# Designing a minibinder against a Sphingomonadales peptidoglycan binding domain-containing protein

Our target is a peptidoglycan binding domain-containing protein from Sphingomonadales.

Target sequence: MGPGIATGFLQRSLNALNRNGRDFTEIAVDRQIGGKTLAALQTFLQRRRPDGETILLKAVEALQGARYIKLAEQRPANEAFLYGWLAHRIS

Starting binder: QKKKKKTPEEEFELFDEMRNKAEAIVRNAPADTTTTDVLKKVVKVIEKVAKKNGMDPFDNVRVIIILIRVIVKLEKKKEKKQ

The predicted pose of the binder on its target:
């Protein structure tokens, strides 16, 4: 799990919600916040009003939750991180 | 100082600092600044705050939320100009 994992979640979520490339040209999942990722984010939010913000956040949150579940399955010590994250979820 | 993990409460305060700085950038942006240019400034400020505190900002979903909300605020600001 290298740096930029949450950025990767954003990129994966944008591509998955992109209606077969309908809203923007699909982007590389490179874990970098660059111009192409920012442009895709802008376009998605503009094209998928009013609910796009909420739906995108739910997708990113789902990926983060899956990450914490996987970590807890791999090591019991990580169970506290999962519990704490669920207790303080961002939405 | 930098080997100590932050508590959840300390993390909330740090992300509040990031959000406040991002909102100030949006508020103070000249009218002819593109959304992309504002977002680049926000990313740099977030990186600076995170590095000062021993964090990777792009490995935290709360940073993604800040970026999304910045775009929404910038779109509202553009609508108000019209």
């Amino acid at each position: 799990m290298g740096p930029g994992i949450a950025t990767g979640f954003l990129q994966r979520s944008l591509n998955a919600l992109n209606r077969n490339g309908r809203d923007f040209t699909e982007i590389a999942v490179d874990r970098q916040i660059g111009g192409k990722t920012l442009a895709a984010l802008q376009t998605f939010l503009q094209r998928r009003r009013p609910d796009g913000e909420t739906i995108l956040l739910k997708a990113v949150e789902a990926l983060q939750g899956a990450r914490y579940i996987k970590l807890a399955e791999q090591r019991p010590a990580n169970e506290a991180f999962l519990y704490g994250w669920l207790a303080h979820r961002i939405s | 100082q930098k080997k100590k993990k932050k508590t959840p409460e300390e993390e909330f305060e740090l992300f509040d600092e990031m959000r406040n700085k991002a909102e100030a950038i949006v508020r103070n942006a000249p009218a002819d600044t593109t959304t992309t240019d504002v977002l680049k400034k926000v990313v740099k400020v977030i990186e600076k705050v995170a590095k000062k505190n021993g964090m990777d900002p792009f490995d935290n979903v709360r940073v993604i939320i800040i970026l999304i909300r910045v775009i929404v605020k910038l779109e509202k600001k553009k609508e108000k100009k019209q």

Every structure and outcome we discuss comes from computation, not from experiment.

## 1. D59N/I68M

We begin with D59N/I68M on the starting binder, our parent, or best design so far. Loop residue D59 hydrogen-bonds to the backbone of target I5 and forms a salt bridge with target R67. I68, in binder helix 3, rests against target L41, L45, E53, L56 and L57.

Should we adopt these mutations, the target is predicted to be held about equally tightly, so the parent stays. N59 loses the salt bridge but bonds to the backbone of target G4 and I5. M68 keeps most of isoleucine's partners, suggesting that a flexible, greasy chain can substitute here.

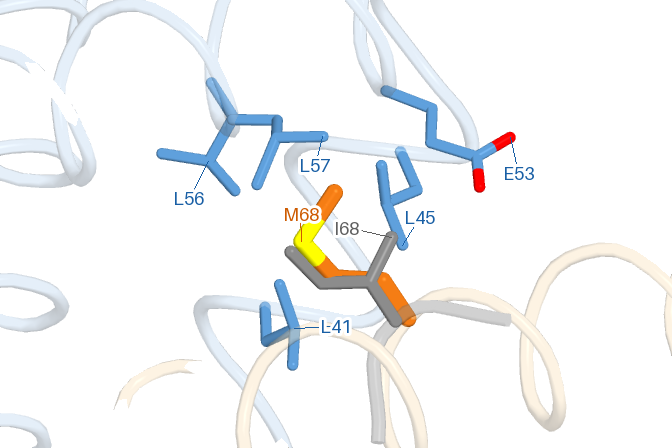
I68M beside target L41, L45, E53, L56 and L57, with the old side chain gray, the new one orange and target residues blue. Dashes in these pictures mark polar contacts in a single prediction; the description keeps to bonds found in a majority of the models.

## 2. K40G/R69D

Binder K40 has no lasting contact with the target, and R69 only grazes target E53.

With K40G/R69D, predicted binding is essentially unchanged, and we keep the parent. Neither new residue engages the target, so even a charge reversal seems tolerable on this fringe.

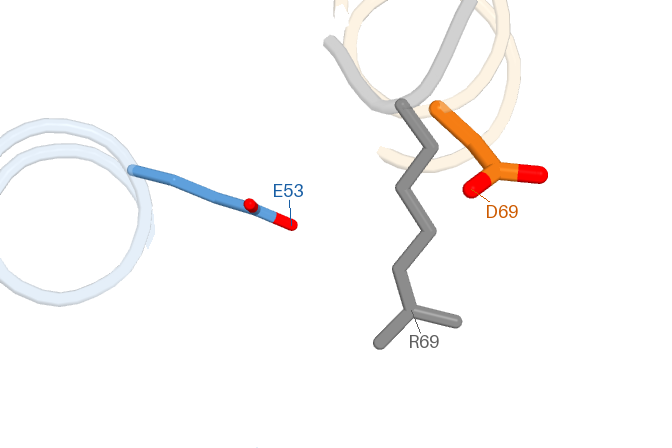
R69D near target E53.

## 3. D56N/I68R

Binder D56 touches target P3 and bonds to the backbone of target G4. I68 sits among the target's leucines.

Relative to the parent, D56N/I68R is predicted to bind far worse, and we discard it. No reliable bound arrangement emerges. Burying a charge among leucines is a plausible cause, though D56N may contribute.

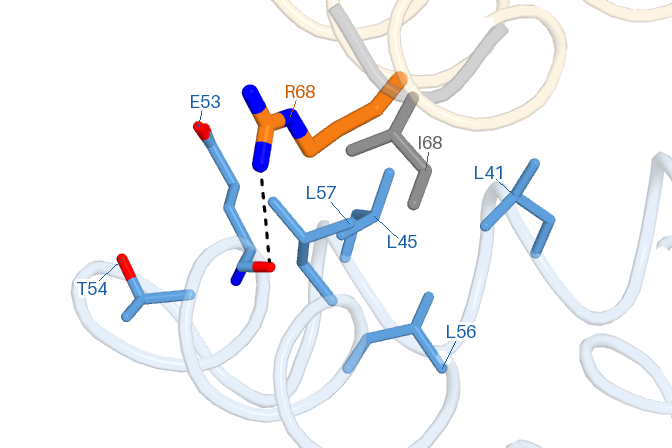
I68R with target L41, L45, E53, L56 and L57.

## 4. K5Q/I65M

Binder K5 brushes target F81, while I65, in helix 3, leans on target L57.

The binder with K5Q/I65M is expected to bind about as avidly as the parent, which stays. Q5 makes no stable contact. M65 reaches target I90 as well as L57, and binder R69 pairs with target E53, but these additions bring no evident gain.

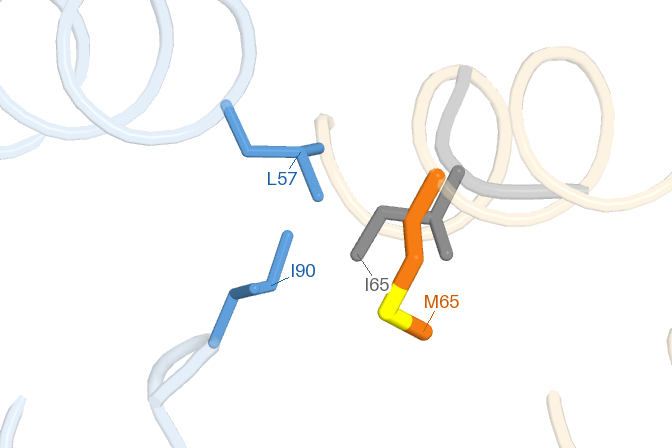
I65M with target L57 and I90.

## 5. F58S/I68Y

Binder F58 lays its ring against target I33, while its backbone bonds to target A6 and T7. I68 fills the leucine patch.

For F58S/I68Y versus the parent, the predicted advantage goes heavily to the parent. The complex cannot be modelled with confidence. Serine removes a hydrophobic ring and tyrosine may crowd the patch; either could be responsible.

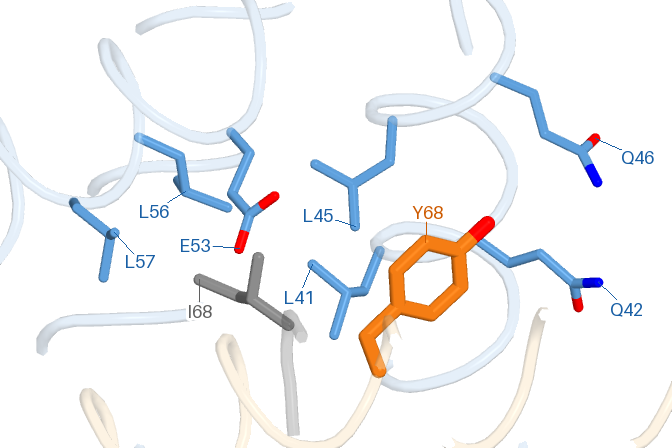
I68Y with target L41, Q42, L45, E53, L56 and L57.

## 6. T35S/I64W

T35, in binder helix 2, touches target Q42. I64, in helix 3, nestles against target A6 and L10.

If we take T35S/I64W, the target is expected to be held more weakly, so we decline it. The binder's placement becomes uncertain. Tryptophan may be too large for this space, although we cannot separate its effect from the lost threonine methyl.

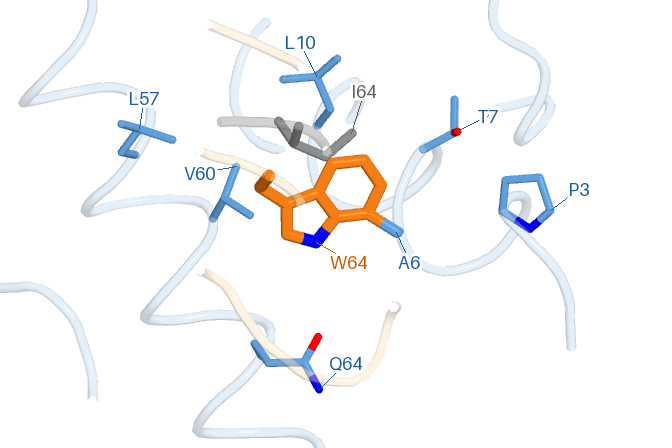
I64W with target A6, T7, L10, L57 and V60.

## 7. K5I/K40L

Now consider two binder lysines: K5, which skims target F81, and K40, which has no regular partner.

For K5I/K40L, computed binding stays about level, and the parent remains. I5 finds no lasting contact, while L40 meets target L38. An extra hydrophobic contact at the edge apparently counts for little.

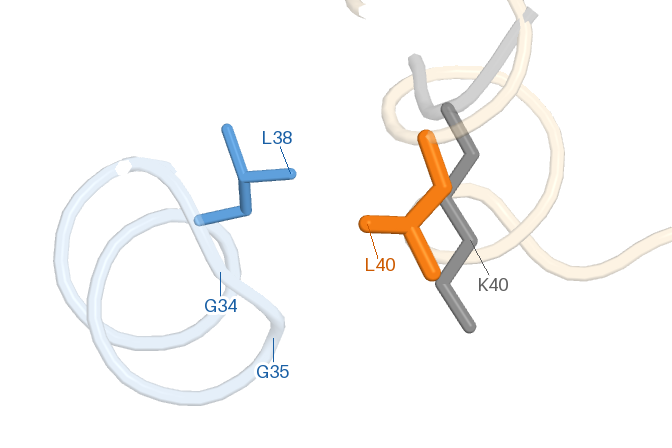
K40L with target G34, G35 and L38.

## 8. R62L/L67Y

Both positions lie in binder helix 3. R62 makes no persistent contact, and L67 only just reaches target I33.

R62L/L67Y is predicted to bind about the same as the parent, so we leave it behind. L62 remains unengaged, while Y67 settles against target I33. There seems to be room for a ring, but no clear reward.

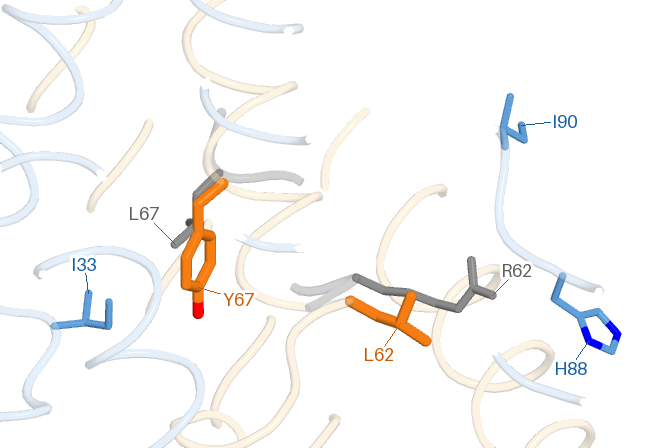
R62L/L67Y with target I33, H88 and I90.

## 9. T36S/I71T

Both old residues meet target Q42. Binder T36 hydrogen-bonds to it, and I71 presses against it and against target L41 and L45.

The binder with T36S/I71T is expected to bind far more avidly, and it becomes our parent. S36 now only grazes Q42, and T71 keeps just the leucines. Elsewhere, binder V43 gains target L38, binder L67 gains target I33, and binder I68 trades target L41 and L45 for L10. Smaller side chains may let the helices seat better, though we cannot credit either mutation alone.

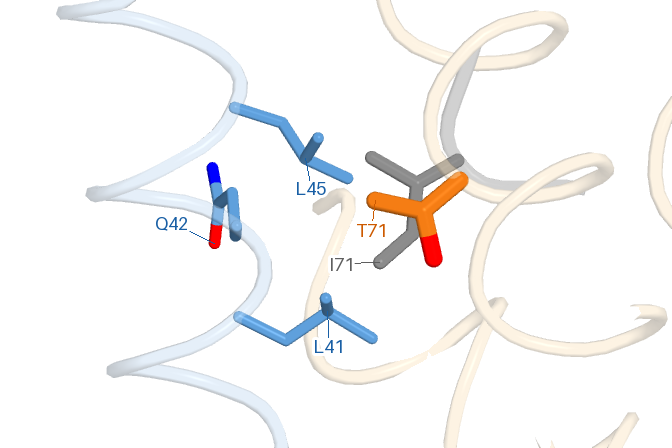
I71T with target L41, Q42 and L45.

## 10. V61M/T71L

Binder V61, early in helix 3, touches target F9, V60 and Q64. T71 rests on target L41 and L45.

Between V61M/T71L and the parent, the prediction strongly favors the parent, which we keep. L71 regains target Q42, while M61 meets target A6 and V60 but loses F9 and Q64. The binder loop also loses a backbone bond and its salt bridge. Added bulk at either position may disturb the fit.

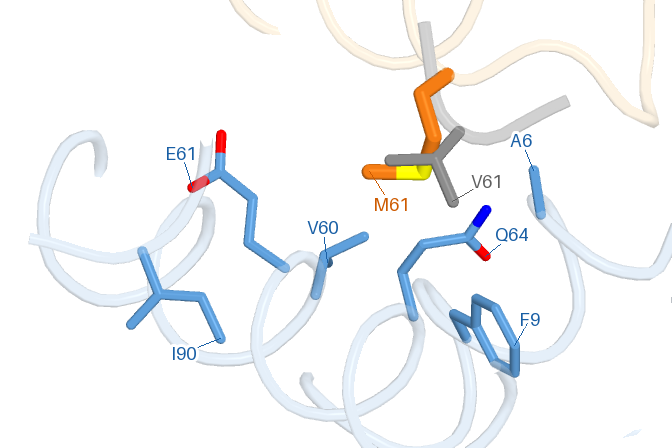
V61M with target A6, F9, V60 and Q64.

## 11. I64Y/I68V

These two isoleucines share a face of helix 3. Binder I64 contacts target A6, L10 and V60, and I68 contacts target L10, L56 and L57.

Should we adopt I64Y/I68V, the target is predicted to be held far more weakly, so the parent stands. Y64 hydrogen-bonds to target T7, but binder F58 loses a bond to that same residue. V68 gives up target L10 and L56 for L45 and E53. Tyrosine may compete with the loop, and valine may underfill the patch.

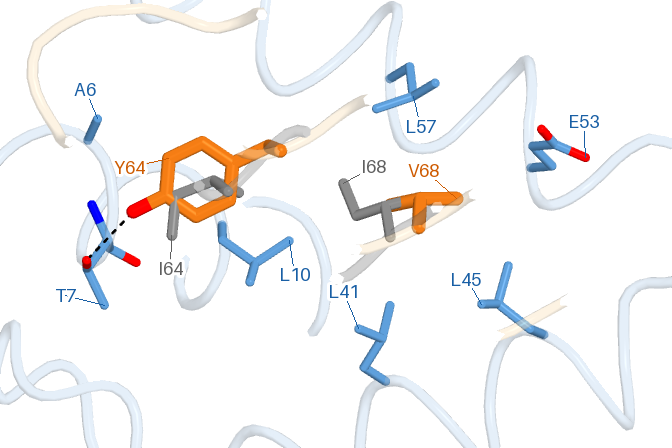
I64Y/I68V with target A6, T7, L10, L45, E53 and L57.

## 12. I65R/R69E

Binder I65 lies against target L57, and R69 lightly touches target E53 and L57.

With I65R/R69E, predicted binding holds roughly steady, and the parent stays. R65 still contacts L57, while E69 brings a like charge close to E53. Both positions are probably exposed enough for water to accommodate the charges.

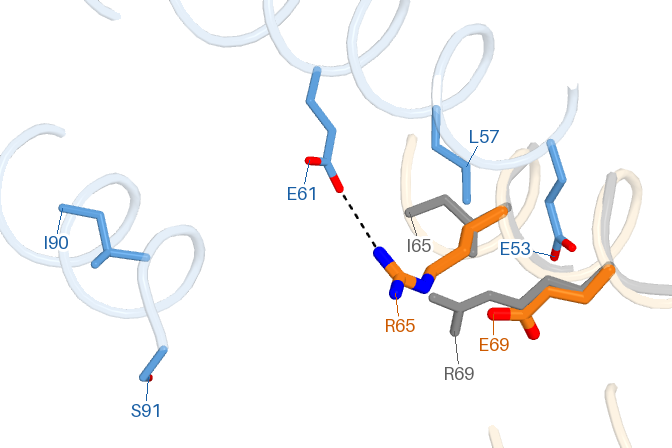
I65R/R69E with target E53, L57, E61 and I90.

## 13. D37G/D59G

Binder D37, in helix 2, has no stable partner. D59 has its contacts with target I5 and R67.

Relative to the parent, D37G/D59G is predicted to bind about the same, and we do not carry it forward. G37 makes no contact, and G59 merely skims target G4, I5 and A6. So the aspartate at 59, salt bridge included, appears dispensable.

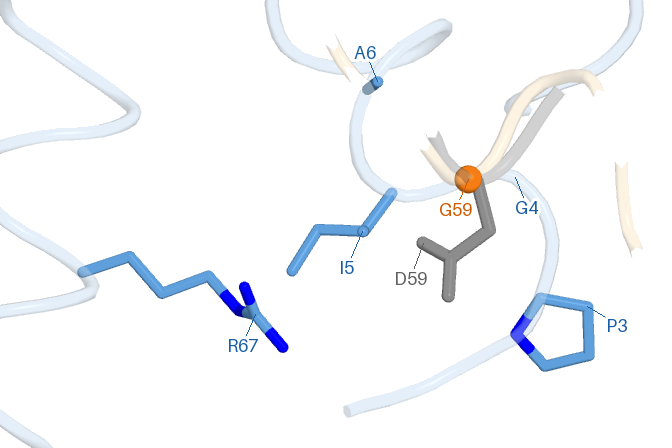
D59G with target G4, I5, A6 and R67.

## 14. V43A/E75I

V43, in binder helix 2, touches target I33 and L38. E75, late in helix 3, hydrogen-bonds to target Q42.

The binder with V43A/E75I is expected to bind more avidly, and we take it as the parent. A43 retains L38, while I75 exchanges the hydrogen bond for contact with target L45 and Q46. Covering a leucine may be worth more than an exposed polar bond, though the smaller alanine could also help.

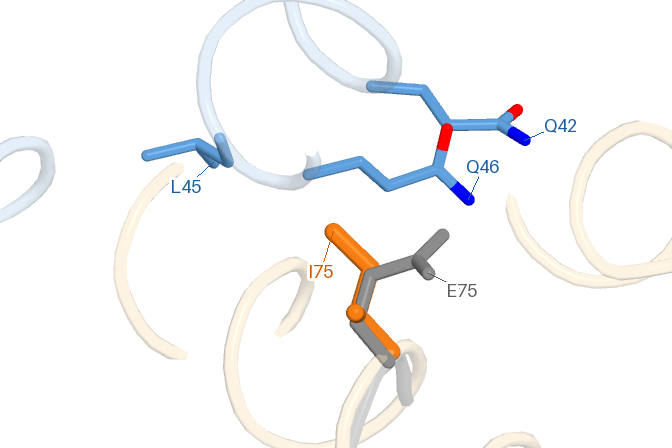
E75I with target Q42, L45 and Q46.

## 15. I68Y/E79Q

Binder I68 sits against target L10, L56 and L57. Near the end of helix 3, E79 forms a salt bridge with target R49.

For I68Y/E79Q versus the parent, the computed advantage lies firmly with the parent, which remains. We get no trustworthy complex. Crowding by tyrosine would fit what we saw in design 5, but losing the charge at 79 may also matter.

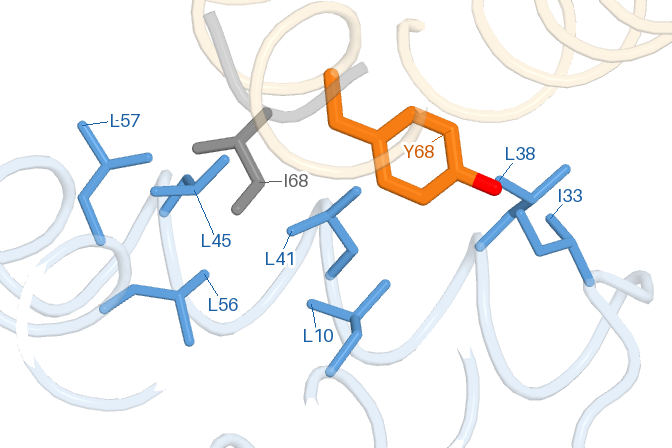
I68Y laid onto the parent's pose, with target L10, L41, L45, L56 and L57.

## 16. L39Y/D59E

Binder L39, in helix 2, touches target L38. D59 bonds to the backbone of target I5 and A6 and pairs with target R67.

If we take L39Y/D59E, the target is predicted to be held far more weakly, so we pass. Y39 keeps L38, but E59 only brushes the target, and binder F58 loses its bonds to target T7. Since glycine was tolerated at 59, lost aspartate contacts are a poor explanation. The longer glutamate or the bulkier tyrosine may instead dislodge the loop.

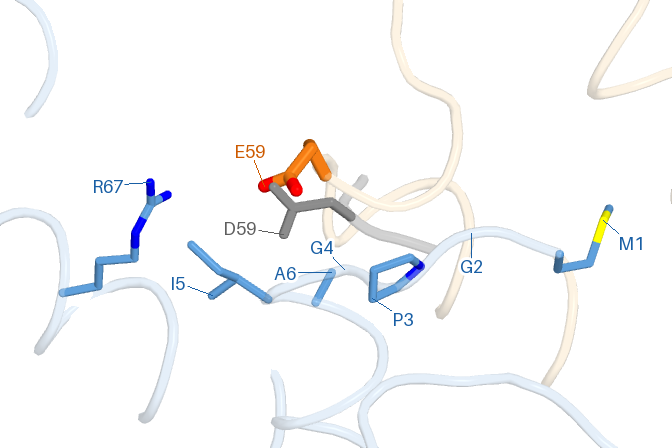
D59E with target P3, G4, I5, A6 and R67.

## 17. N60W/I68Y

Binder loop residue N60 has a glancing contact with target A6, and I68 occupies the leucine patch.

With N60W/I68Y, predicted binding deteriorates sharply, and we keep the parent. No dependable pose appears. Tyrosine at 68 has now fared badly with three different partner mutations, making it the likely culprit, although it was never tested alone.

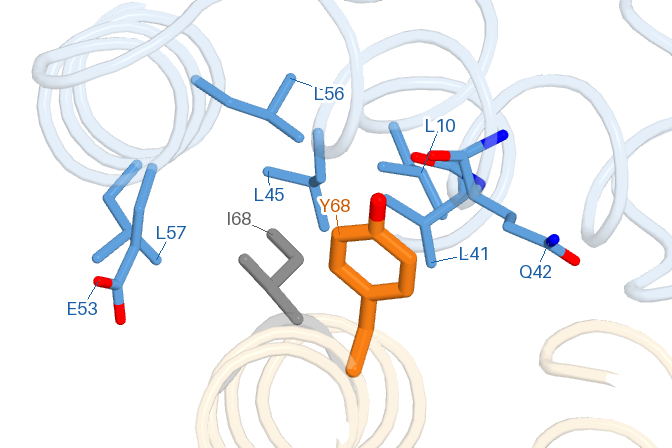
I68Y laid onto the parent's pose, with target L10, L41, L45, L56 and L57.

## 18. I65A/V72Y

In binder helix 3, I65 contacts target L57, and V72 contacts target L45 and E53.

Relative to the parent, I65A/V72Y is predicted to bind better, and we adopt it. A65 scarcely reaches L57, but binder R69 now lies against that leucine. Y72 keeps valine's partners, so the contacts alone do not explain the gain. Its ring may cover them more fully, or alanine may free useful space.

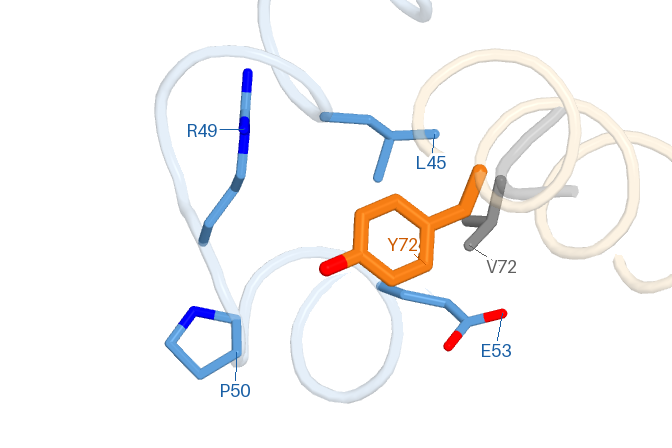
V72Y with target L45, R49, P50 and E53.

## What this target wants

Design 18 is our best overall, carrying T36S/V43A/I65A/I71T/V72Y/E75I. It has a confidently modelled interface and is predicted to bind far better than the start.

Final binder: QKKKKKTPEEEFELFDEMRNKAEAIVRNAPADTTTSDVLKKVAKVIEKVAKKNGMDPFDNVRVIAILIRVTYKLIKKKEKKQ

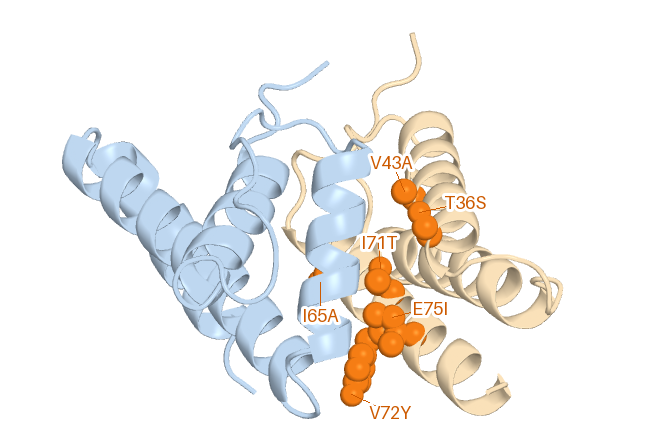
The final complex, with the target pale blue, the binder pale orange and side chains that differ from the start as orange spheres.

The predictions favor a closely fitted, mostly hydrophobic face on binder helix 3. At its center, I64 meets target A6 and L10, and I68 meets target L10, L56 and L57. Both suit medium aliphatic side chains, with methionine tolerated at 68. Binder V61 and L67 flank them, against target F9 and I33 respectively.

Farther along, the favored binder has a small threonine at 71, a tyrosine at 72 and an isoleucine at 75, all around target L45, and retains E79 opposite target R49. Small residues at binder 36, 43 and 65 accompanied the gains. Because mutations came in pairs, these individual preferences remain inferences.

The binder loop appears to need a good backbone fit to target T7, with F58 against target I33, more than a salt bridge from 59. Binder positions 5, 37, 40, 62 and 69 look permissive.

The predictions argue against large aromatics at binder 64 and against arginine, tyrosine or valine at 68. They also disfavor the added bulk of V61M/T71L and L39Y/D59E. On this target, a snug fit seems to count for more than extra contacts or hydrogen bonds.